Biochemist: A lone phenylalanine sits among the mostly charged residues of this site, on a predicted metal-binding protein from Methanopyrus.

The target sequence is: MSRKALMPCTGMSPNGFVSRVVVAELSEEEGIPSICPPATAAGKEKFLELLKRVEVLAVAGCDYNCPARILREKAGKEPSETVFVSDVSEETGVDADSLYELTEANRELVKEVKRRVKELL

The starting antibody Fv is: VH: QVQLQQPGAELVKPGTSMKLSCKASGYTETTDYMHWVKQRPGQGLEWIGMIYPSDGDAKYNENFKSKATLTVDKSSSTAYMQFSSLTSEDSAVYYCVRMGINRENRRTLTSYWGQGTTLTVSS VL: DIVLTQSPASLAVSLGQRATISCRASESLNDKKIKPFHWYQQKPGQPPKLLIFRASELQSGIPVRFSGSGSRTDFTLTINPVEADDVATYYCHQLSRLPFTFGSGTKLEIK

In silico complex, binder last:
């Protein structure tokens, strides 16, 4: 039985902020652990050992897909699924507009992205 | 391949309420939104709104919010648009459309249109 | 609401020549991100058919004689060369900002 963990984008962009909020809220609501991208990138041994035992659901901010790149380089694995905040934004016409606060637009995009991620859990 | 089945025509009297259906079959990824579009003869296309099939959450063009209610029945894979109190201004062709980014490659779009229902509101 | 203004409203073109259809948005459809701006073809009695997505990407199964260009407020659909099968009405469509909107349409005819 494989466990799942959520990995956000931690980039300095509105979509990165939305990703972090989505992961934080779903992790709390669903009881699913979250993965710290900076700790993974730094090669923290305890995190790398945990990554061997879980399926990673990534929430990427944009096409660059930092979560998958970090996971591949440091843990030698791919996310089992990836949801792109930028894709959800394109499909819904909702753009995040702040990297500092949960504006109405940011909150709406969080709702849309959470919906997509929940279907993969 | 996704197919969207709509009734071809509906004739109704003013002041009634009714529900237009759109039944999805074939490849049925539920993450694509179901959109509704109105087209009056000699006029262009108007976006009515969209609904997310898995949880039934809907967004509306403000111009249609008092006129139309979007719902889904997941068990039958059928989307509905319900009209309140029809008038002759509601006579049009109504399309359901599934649109979204292709989840497998992310470089193409899905864009599947029903054949449309011609609604005639006539006394 | 973003208003899409198409020109011309109708166009008659000889077979083998170029047709150019313009669509202007009332607000910039910012090009910092991929913006969903699409072109549709509609023949009588049929639903619209997607031709071009994201302003310039050719949809699968659409002939290469269709092309799209533009950004921000000014977008163009080009058909070159025009064939008899191209008789239809063409619509631009934006999904960049709610509510989504369509252009008024351009009817293409053969001279």
């Amino acid at each position: 039985m494989s466990r799942k963990a959520l990995m956000p984008c931690t980039g300095m962009s509105p979509n990165g902020f939305v990703s972090r909020v989505v992961v934080a809220e779903l992790s709390e609501e669903e009881g699913i652990p979250s993965i710290c991208p900076p700790a993974t990138a730094a090669g923290k041994e305890k995190f790398l050992e945990l990554l061997k035992r879980v399926e990673v659901l990534a929430v990427a901010g944009c096409d660059y897909n930092c979560p998958a790149r970090i996971l591949r380089e440091k843990a030698g694995k791919e996310p089992s699924e990836t949801v792109f905040v930028s894709d959800v934004s394109e499909e819904t016409g909702v753009d995040a507009d702040s990297l500092y606060e949960l504006t109405e637009a940011n909150r709406e995009l969080v709702k849309e992205v959470k919906r997509r991620v929940k279907e993969l859990l | 391949q996704v197919q969207l089945q709509q009734p071809g025509a509906e004739l109704v009297k003013p002041g009634t309420s009714m529900k237009l259906s759109c039944k999805a079959s074939g490849y049925t990824e539920t993450t694509d939104y179901m959109h509704w579009v109105k087209q009056r003869p000699g006029q262009g296309l108007e976006w009515i709104g969209m609904i997310y099939p898995s949880d039934g959450d809907a967004k509306y063009n403000e111009n249609f919010k008092s006129k139309a209610t979007l719902t889904v029945d997941k068990s039958s894979s059928t989307a509905y648009m319900q009209f309140s109190s029809l008038t002759s201004e509601d006579s049009a062709v109504y399309y359901c459309v599934r649109m979204g980014i292709n989840r497998e490659n992310r470089r193409t779009l899905t864009s599947y249109w029903g054949q449309g229902t011609t609604l005639t509101v006539s006394s | 609401d973003i208003v899409l203004t198409q020109s011309p409203a109708s166009l008659a073109v000889s077979l083998g020549q170029r047709a150019t259809i313009s669509c202007r948005a009332s607000e910039s459809l910012n090009d910092k991100k991929i913006k969903p701006f699409h072109w549709y073809q509609q023949k009588p009695g049929q639903p619209p058919k997607l031709l071009i997505f994201r302003a310039s990407e050719l949809q699968s199964g659409i002939p290469v004689r269709f092309s799209g260009s533009g950004s921000r407020t000014d977008f163009t659909l080009t058909i070159n060369p025009v064939e008899a099968d191209d008789v239809a009405t063409y619509y631009c469509h934006q999904l960049s900002r709610l509510p989504f909107t369509f252009g008024s349409g351009t009817k293409l005819e053969i001279k």

How are the substitutions assessed?

Structural biologist: Every structure and outcome is computed from models of the complex, with nothing measured. Antibody residues carry H: or L: for the heavy or light chain and are numbered sequentially along each. Target residues have no prefix.

Biochemist: What happens in the first trial, H:tyrosine 33 to threonine?

Structural biologist: Predicted binding is greatly reduced. The CDR-H1 tyrosine rests against Thr92 and hydrogen-bonds to Glu112, and threonine is probably too short to fill that space. The variant cannot be placed reliably on the target, so its contacts are unknown. The starting design remains the baseline.

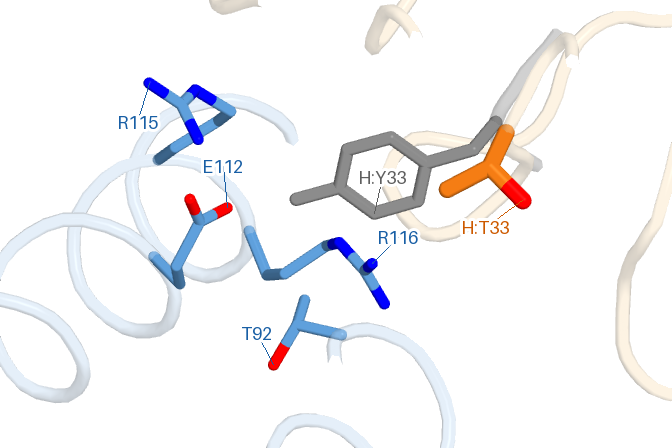
H:tyrosine 33 (gray) to threonine (orange), overlaid on the earlier pose, with target residues Thr92, Glu112, Arg115 and Arg116 in blue. The close-ups each come from a single predicted structure, whose polar contacts are dashed; a bond that most other predictions lack is treated as absent in the text.

Biochemist: And L:serine 96 to glycine?

Structural biologist: Predicted binding is essentially unchanged, so serine stays. Either residue at this CDR-L3 position only grazes Gly93 and Asp95.

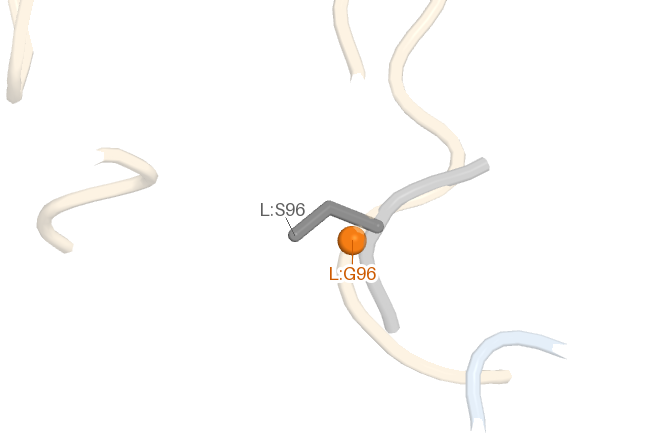
L:serine 96 to glycine, with no target residue near enough to draw.

Biochemist: What about H:isoleucine 101 to valine?

Structural biologist: It outperforms the baseline in silico and is carried forward. In CDR-H3, isoleucine lies against Asp87, Glu90 and Glu91. Valine, one carbon smaller, gives up Glu90 but keeps the other two, including a backbone hydrogen bond to Glu91. These contacts don't explain the gain.

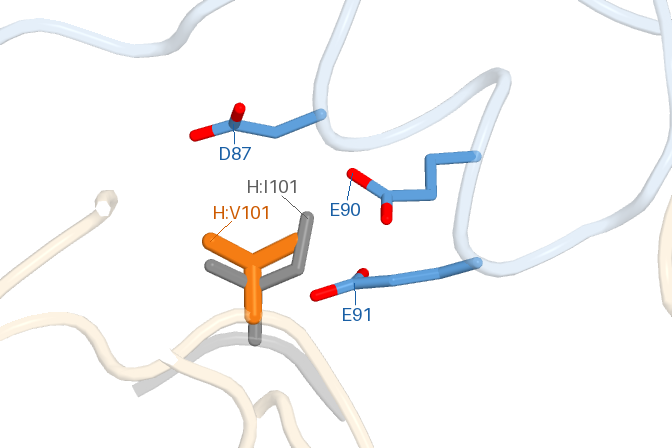
H:isoleucine 101 to valine, beside Asp87, Glu90 and Glu91.

Biochemist: Suppose H:threonine 31 to serine, H:valine 101 to isoleucine, L:proline 36 to threonine and L:serine 96 to alanine come together?

Structural biologist: They perform about as well in silico as the baseline, which stands. H:Ser31 lets go of Arg116 and Glu119, while H:Ile101 and L:Thr36 both reach Glu90, and L:Ala96 stays peripheral. Salt bridges appear from L:Lys33 to Asp95 and from L:Lys35 to Asp63, so gains and losses may cancel.

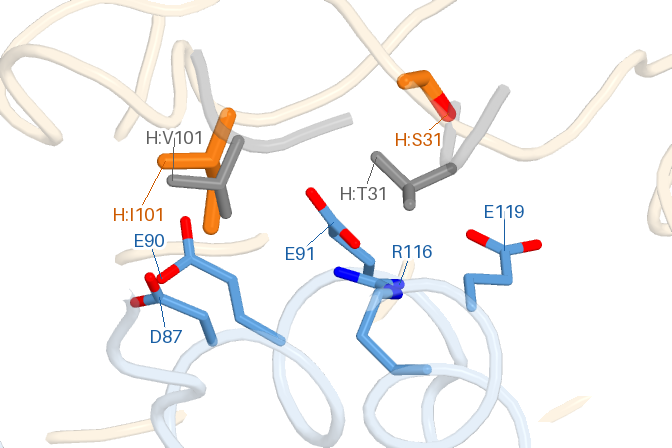
H:valine 101 to isoleucine and H:threonine 31 to serine, with Asp87, Glu90, Glu91, Arg116 and Glu119.

Biochemist: How does H:arginine 106 to serine fare?

Structural biologist: The variant is less likely to bind, by the model. This CDR-H3 arginine forms salt bridges with Asp63 and Asp87 and leans on Phe84, whereas serine makes no lasting contact. Neighboring H:Arg107 takes over those partners, but apparently compensates only partly.

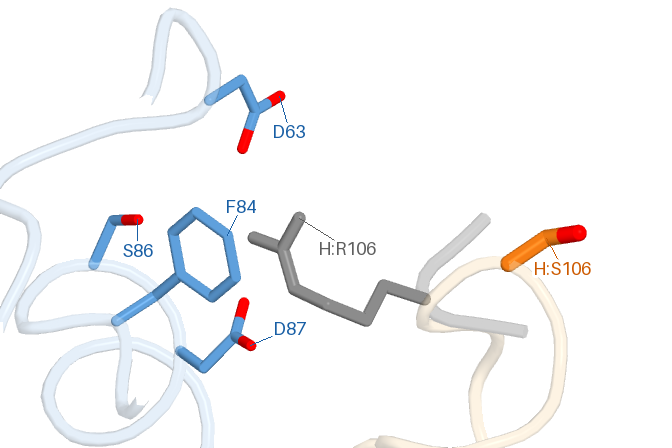
H:arginine 106 to serine, near Asp63, Phe84, Ser86 and Asp87.

Biochemist: And L:serine 96 to alanine by itself?

Structural biologist: It makes no appreciable difference to predicted binding. Alanine still brushes Gly93 and loses only a faint contact with Asp95.

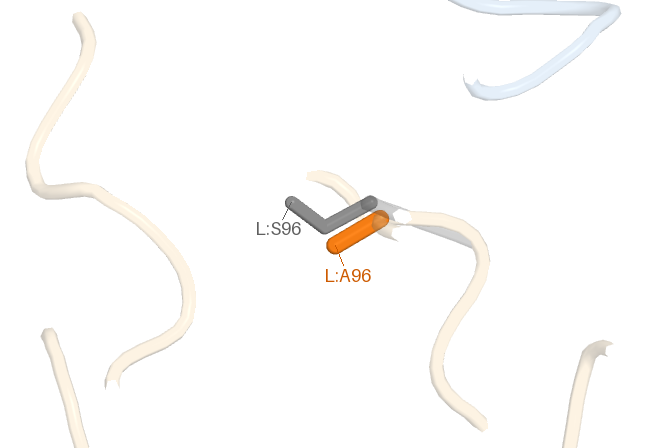
L:serine 96 to alanine, with no target residue within drawing range.

Biochemist: What of H:tyrosine 52 to histidine, H:serine 54 to alanine, L:isoleucine 34 to leucine and L:leucine 95 to phenylalanine?

Structural biologist: That set is predicted to destabilize the complex severely. In CDR-H2, histidine still meets Arg115 but lacks the tyrosine's hydrogen bonds to Arg116 and Glu119, and alanine has no hydroxyl to offer Glu119. L:Leu34 stays against Glu90, while the bulkier L:Phe95 now presses on Glu90 and Glu91. H:Met50 also leaves Thr92. Lost hydrogen bonds or added bulk could be responsible, but neither is isolated.

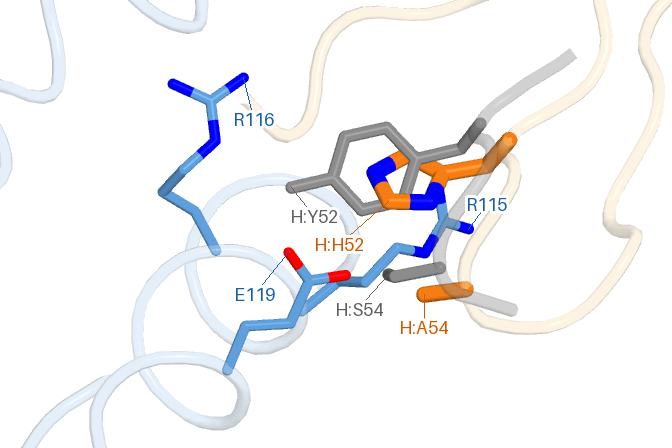
H:tyrosine 52 to histidine and H:serine 54 to alanine, with Arg115, Arg116 and Glu119.

Biochemist: What does H:glycine 100 to leucine do?

Structural biologist: It underperforms badly in silico. Glycine only skims Glu91, and leucine finds no stable partner. Next door, H:Val101 loses both its contact with Asp87 and its backbone hydrogen bond to Glu91, and H:Met50 comes off Thr92. Glycine's small size or backbone freedom probably lets CDR-H3 settle into place.

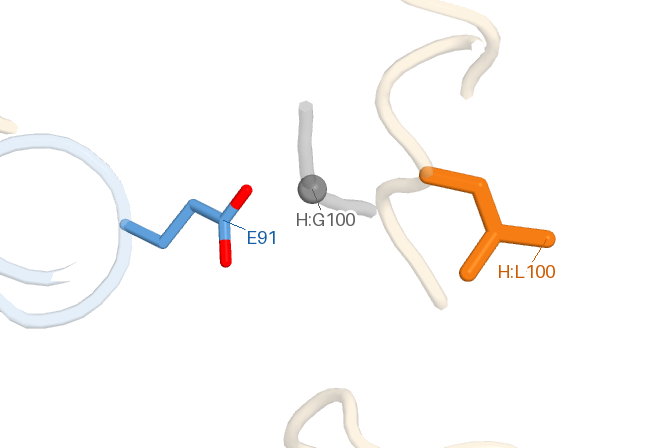
H:glycine 100 to leucine, beside Glu91.

Biochemist: And H:threonine 31 to serine alone?

Structural biologist: By the model, it is about as likely to bind, and threonine is retained. The smaller serine keeps Arg116 and drops Glu119, suggesting that the latter contact adds little here.

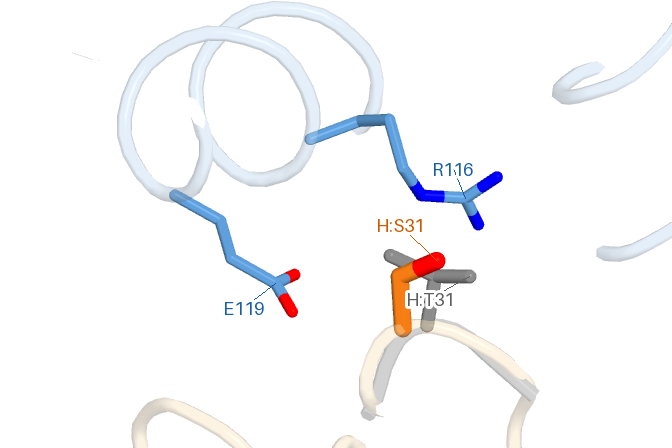
H:threonine 31 to serine, near Arg116 and Glu119.

Biochemist: How about H:threonine 31 to arginine, H:serine 54 to histidine, H:arginine 106 to methionine and H:leucine 109 to alanine?

Structural biologist: Predicted binding falls sharply. H:Arg31 gains a salt bridge to Glu81 and a backbone hydrogen bond to Arg116. However, H:His54 touches Glu119 without hydrogen-bonding, uncharged H:Met106 abandons Asp63, Phe84 and Asp87, and H:Ala109 loses a glancing contact with Glu90. Removing H:Arg106 plausibly contributes, given the earlier serine trial, but may not account for the whole drop.

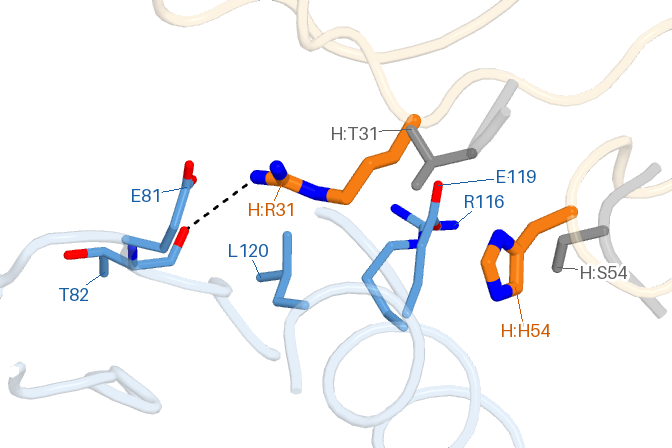
H:threonine 31 to arginine and H:serine 54 to histidine, with Glu81, Thr82, Arg116, Glu119 and Leu120.

Biochemist: What comes of H:threonine 31 to serine, H:arginine 103 to lysine, L:leucine 95 to methionine and L:serine 96 to alanine?

Structural biologist: The result is roughly level in silico, so none is adopted. Unlike the disengaged arginine, H:Lys103 pairs with Glu91, but it also approaches the positive Arg116, which may offset the attraction. The other three new residues touch the target only lightly.

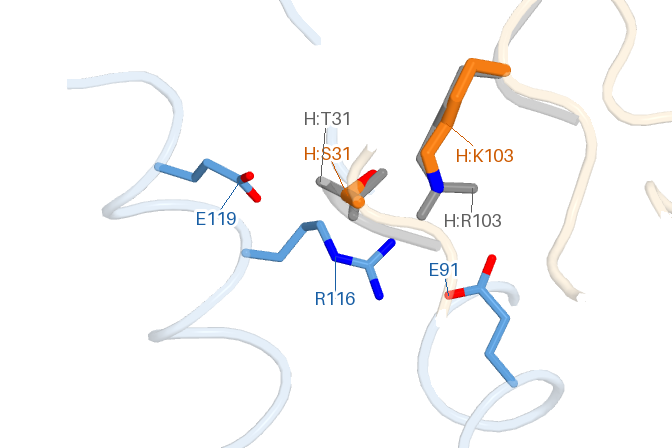
H:threonine 31 to serine and H:arginine 103 to lysine, with Glu91, Arg116 and Glu119.

Biochemist: And H:aspartate 55 to threonine?

Structural biologist: This substitution is predicted to destabilize the complex. Threonine still sits against Arg115 but cannot form the aspartate's salt bridge, so the negative charge seems to be what matters at this CDR-H2 position.

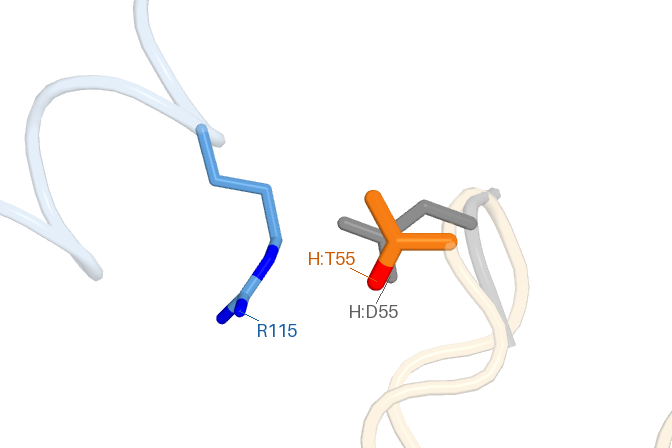
H:aspartate 55 to threonine, beside Arg115.

Biochemist: What happens with H:tyrosine 52 to leucine, H:leucine 109 to isoleucine, L:leucine 95 to valine and L:leucine 98 to isoleucine?

Structural biologist: Predicted binding holds about steady, and the baseline stays. H:Leu52 lies along Arg115 and Arg116 without the tyrosine's hydrogen bonds, while the other three remain marginal. H:Met50 again loses Thr92. Apparently neither that contact nor those hydrogen bonds are indispensable, which cautions against blaming them alone for the result with H:His52.

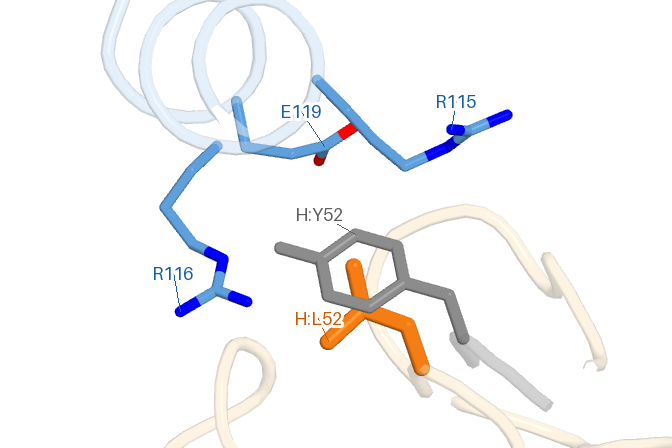
H:tyrosine 52 to leucine, with Arg115, Arg116 and Glu119.

Biochemist: What about L:isoleucine 34 to alanine?

Structural biologist: It roughly matches the baseline in silico and isn't kept. Shortening this CDR-L1 side chain nearly removes its contact with Glu90, so that packing seems to count for little.

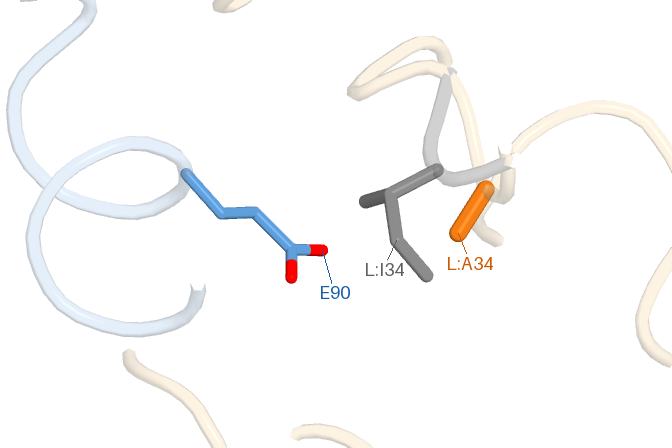
L:isoleucine 34 to alanine, near Glu90.

Biochemist: And H:tyrosine 33 to phenylalanine, H:aspartate 57 to glutamate, H:arginine 106 to asparagine and L:serine 96 to threonine?

Structural biologist: Together they reduce predicted binding. H:Phe33 keeps Thr92 but loses the Glu91 contact and, lacking a hydroxyl, the hydrogen bond to Glu112. The longer H:Glu57 pairs with Lys111 as well as Arg115, and L:Thr96 remains at the edge. H:Asn106 disengages and H:Arg107 steps in, just as with serine there. That alone might explain the decline, leaving the hydroxyl's value uncertain.

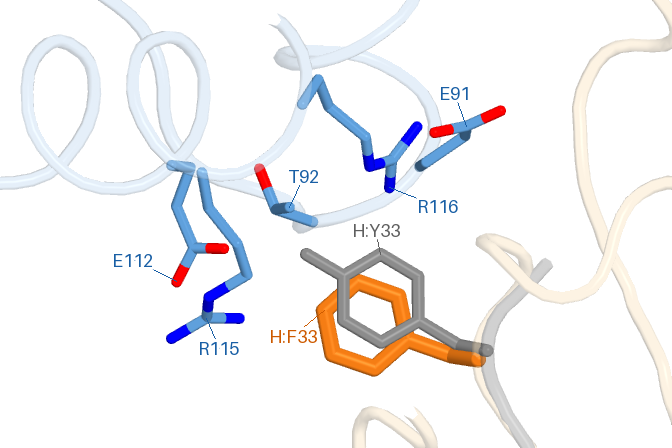
H:tyrosine 33 to phenylalanine, with Glu91, Thr92, Glu112, Arg115 and Arg116.

Biochemist: How do H:leucine 109 to isoleucine, L:lysine 35 to arginine, L:proline 36 to threonine and L:leucine 95 to methionine fare?

Structural biologist: Predicted binding is improved, and all four enter the baseline. Two previously unengaged CDR-L1 positions now meet Glu90, L:Arg35 through a salt bridge and L:Thr36 through packing. H:Val101 also reaches Glu90, and L:Lys33 pairs with Asp95, while H:Ile109 and L:Met95 make only light contact. Better charge pairing with this acidic patch is a plausible cause. Only the arginine was absent from earlier neutral combinations, but no trial isolates it.

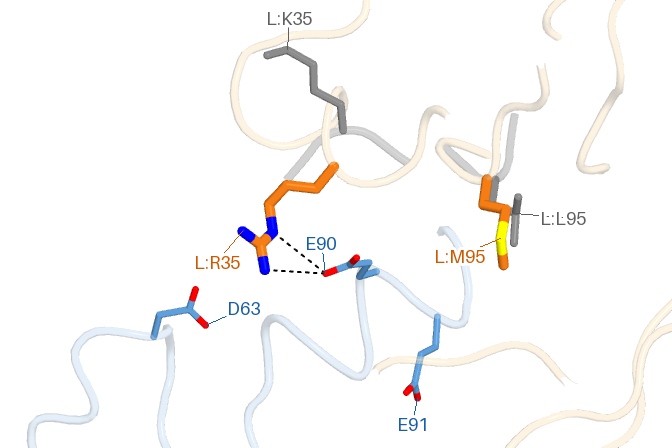
L:leucine 95 to methionine and L:lysine 35 to arginine, with Asp63, Glu90 and Glu91.

Biochemist: Which design is best overall?

Structural biologist: The one carrying H:Val101, H:Ile109, L:Arg35, L:Thr36 and L:Met95. By the model, it is far more likely to bind than the starting antibody, and its interface is predicted with confidence.

Its sequence is: VH: QVQLQQPGAELVKPGTSMKLSCKASGYTETTDYMHWVKQRPGQGLEWIGMIYPSDGDAKYNENFKSKATLTVDKSSSTAYMQFSSLTSEDSAVYYCVRMGVNRENRRTITSYWGQGTTLTVSS VL: DIVLTQSPASLAVSLGQRATISCRASESLNDKKIRTFHWYQQKPGQPPKLLIFRASELQSGIPVRFSGSGSRTDFTLTINPVEADDVATYYCHQMSRLPFTFGSGTKLEIK

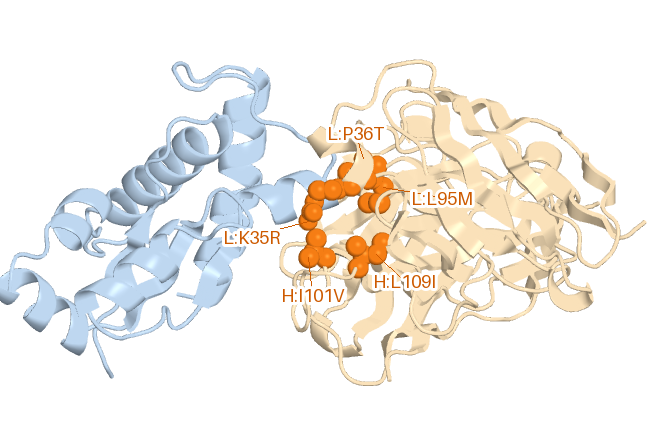
The whole final complex, with the target pale blue, the antibody pale orange and side chains that differ from the start as orange spheres.

Biochemist: So what does this target want from a binder?

Structural biologist: The predictions favor matching charge locally. Positive side chains suit the acidic patches: H:Arg106 at Asp63 and Asp87, L:Arg35 and L:Arg54 at Glu90, L:Lys33 at Asp95, and H:Lys59 at Glu108 and Glu112. The basic Arg115 instead takes H:Asp55 and H:Asp57. Of these, only H:Arg106 and H:Asp55 are backed by single substitutions.

For shape, the models prefer H:Tyr33 against Thr92 and Glu112, and H:Gly100 followed by a compact H:Val101, with its backbone hydrogen bond to Glu91. More tentatively, they favor tyrosine or leucine at H:52 against Arg115, and the H:Ser54 hydroxyl at Glu119. Small residues at H:31 and L:96, or a shorter one at L:34, change little. The predictions argue against shrinking H:Tyr33, adding bulk at H:Gly100, or removing the charge from H:Asp55 or H:Arg106.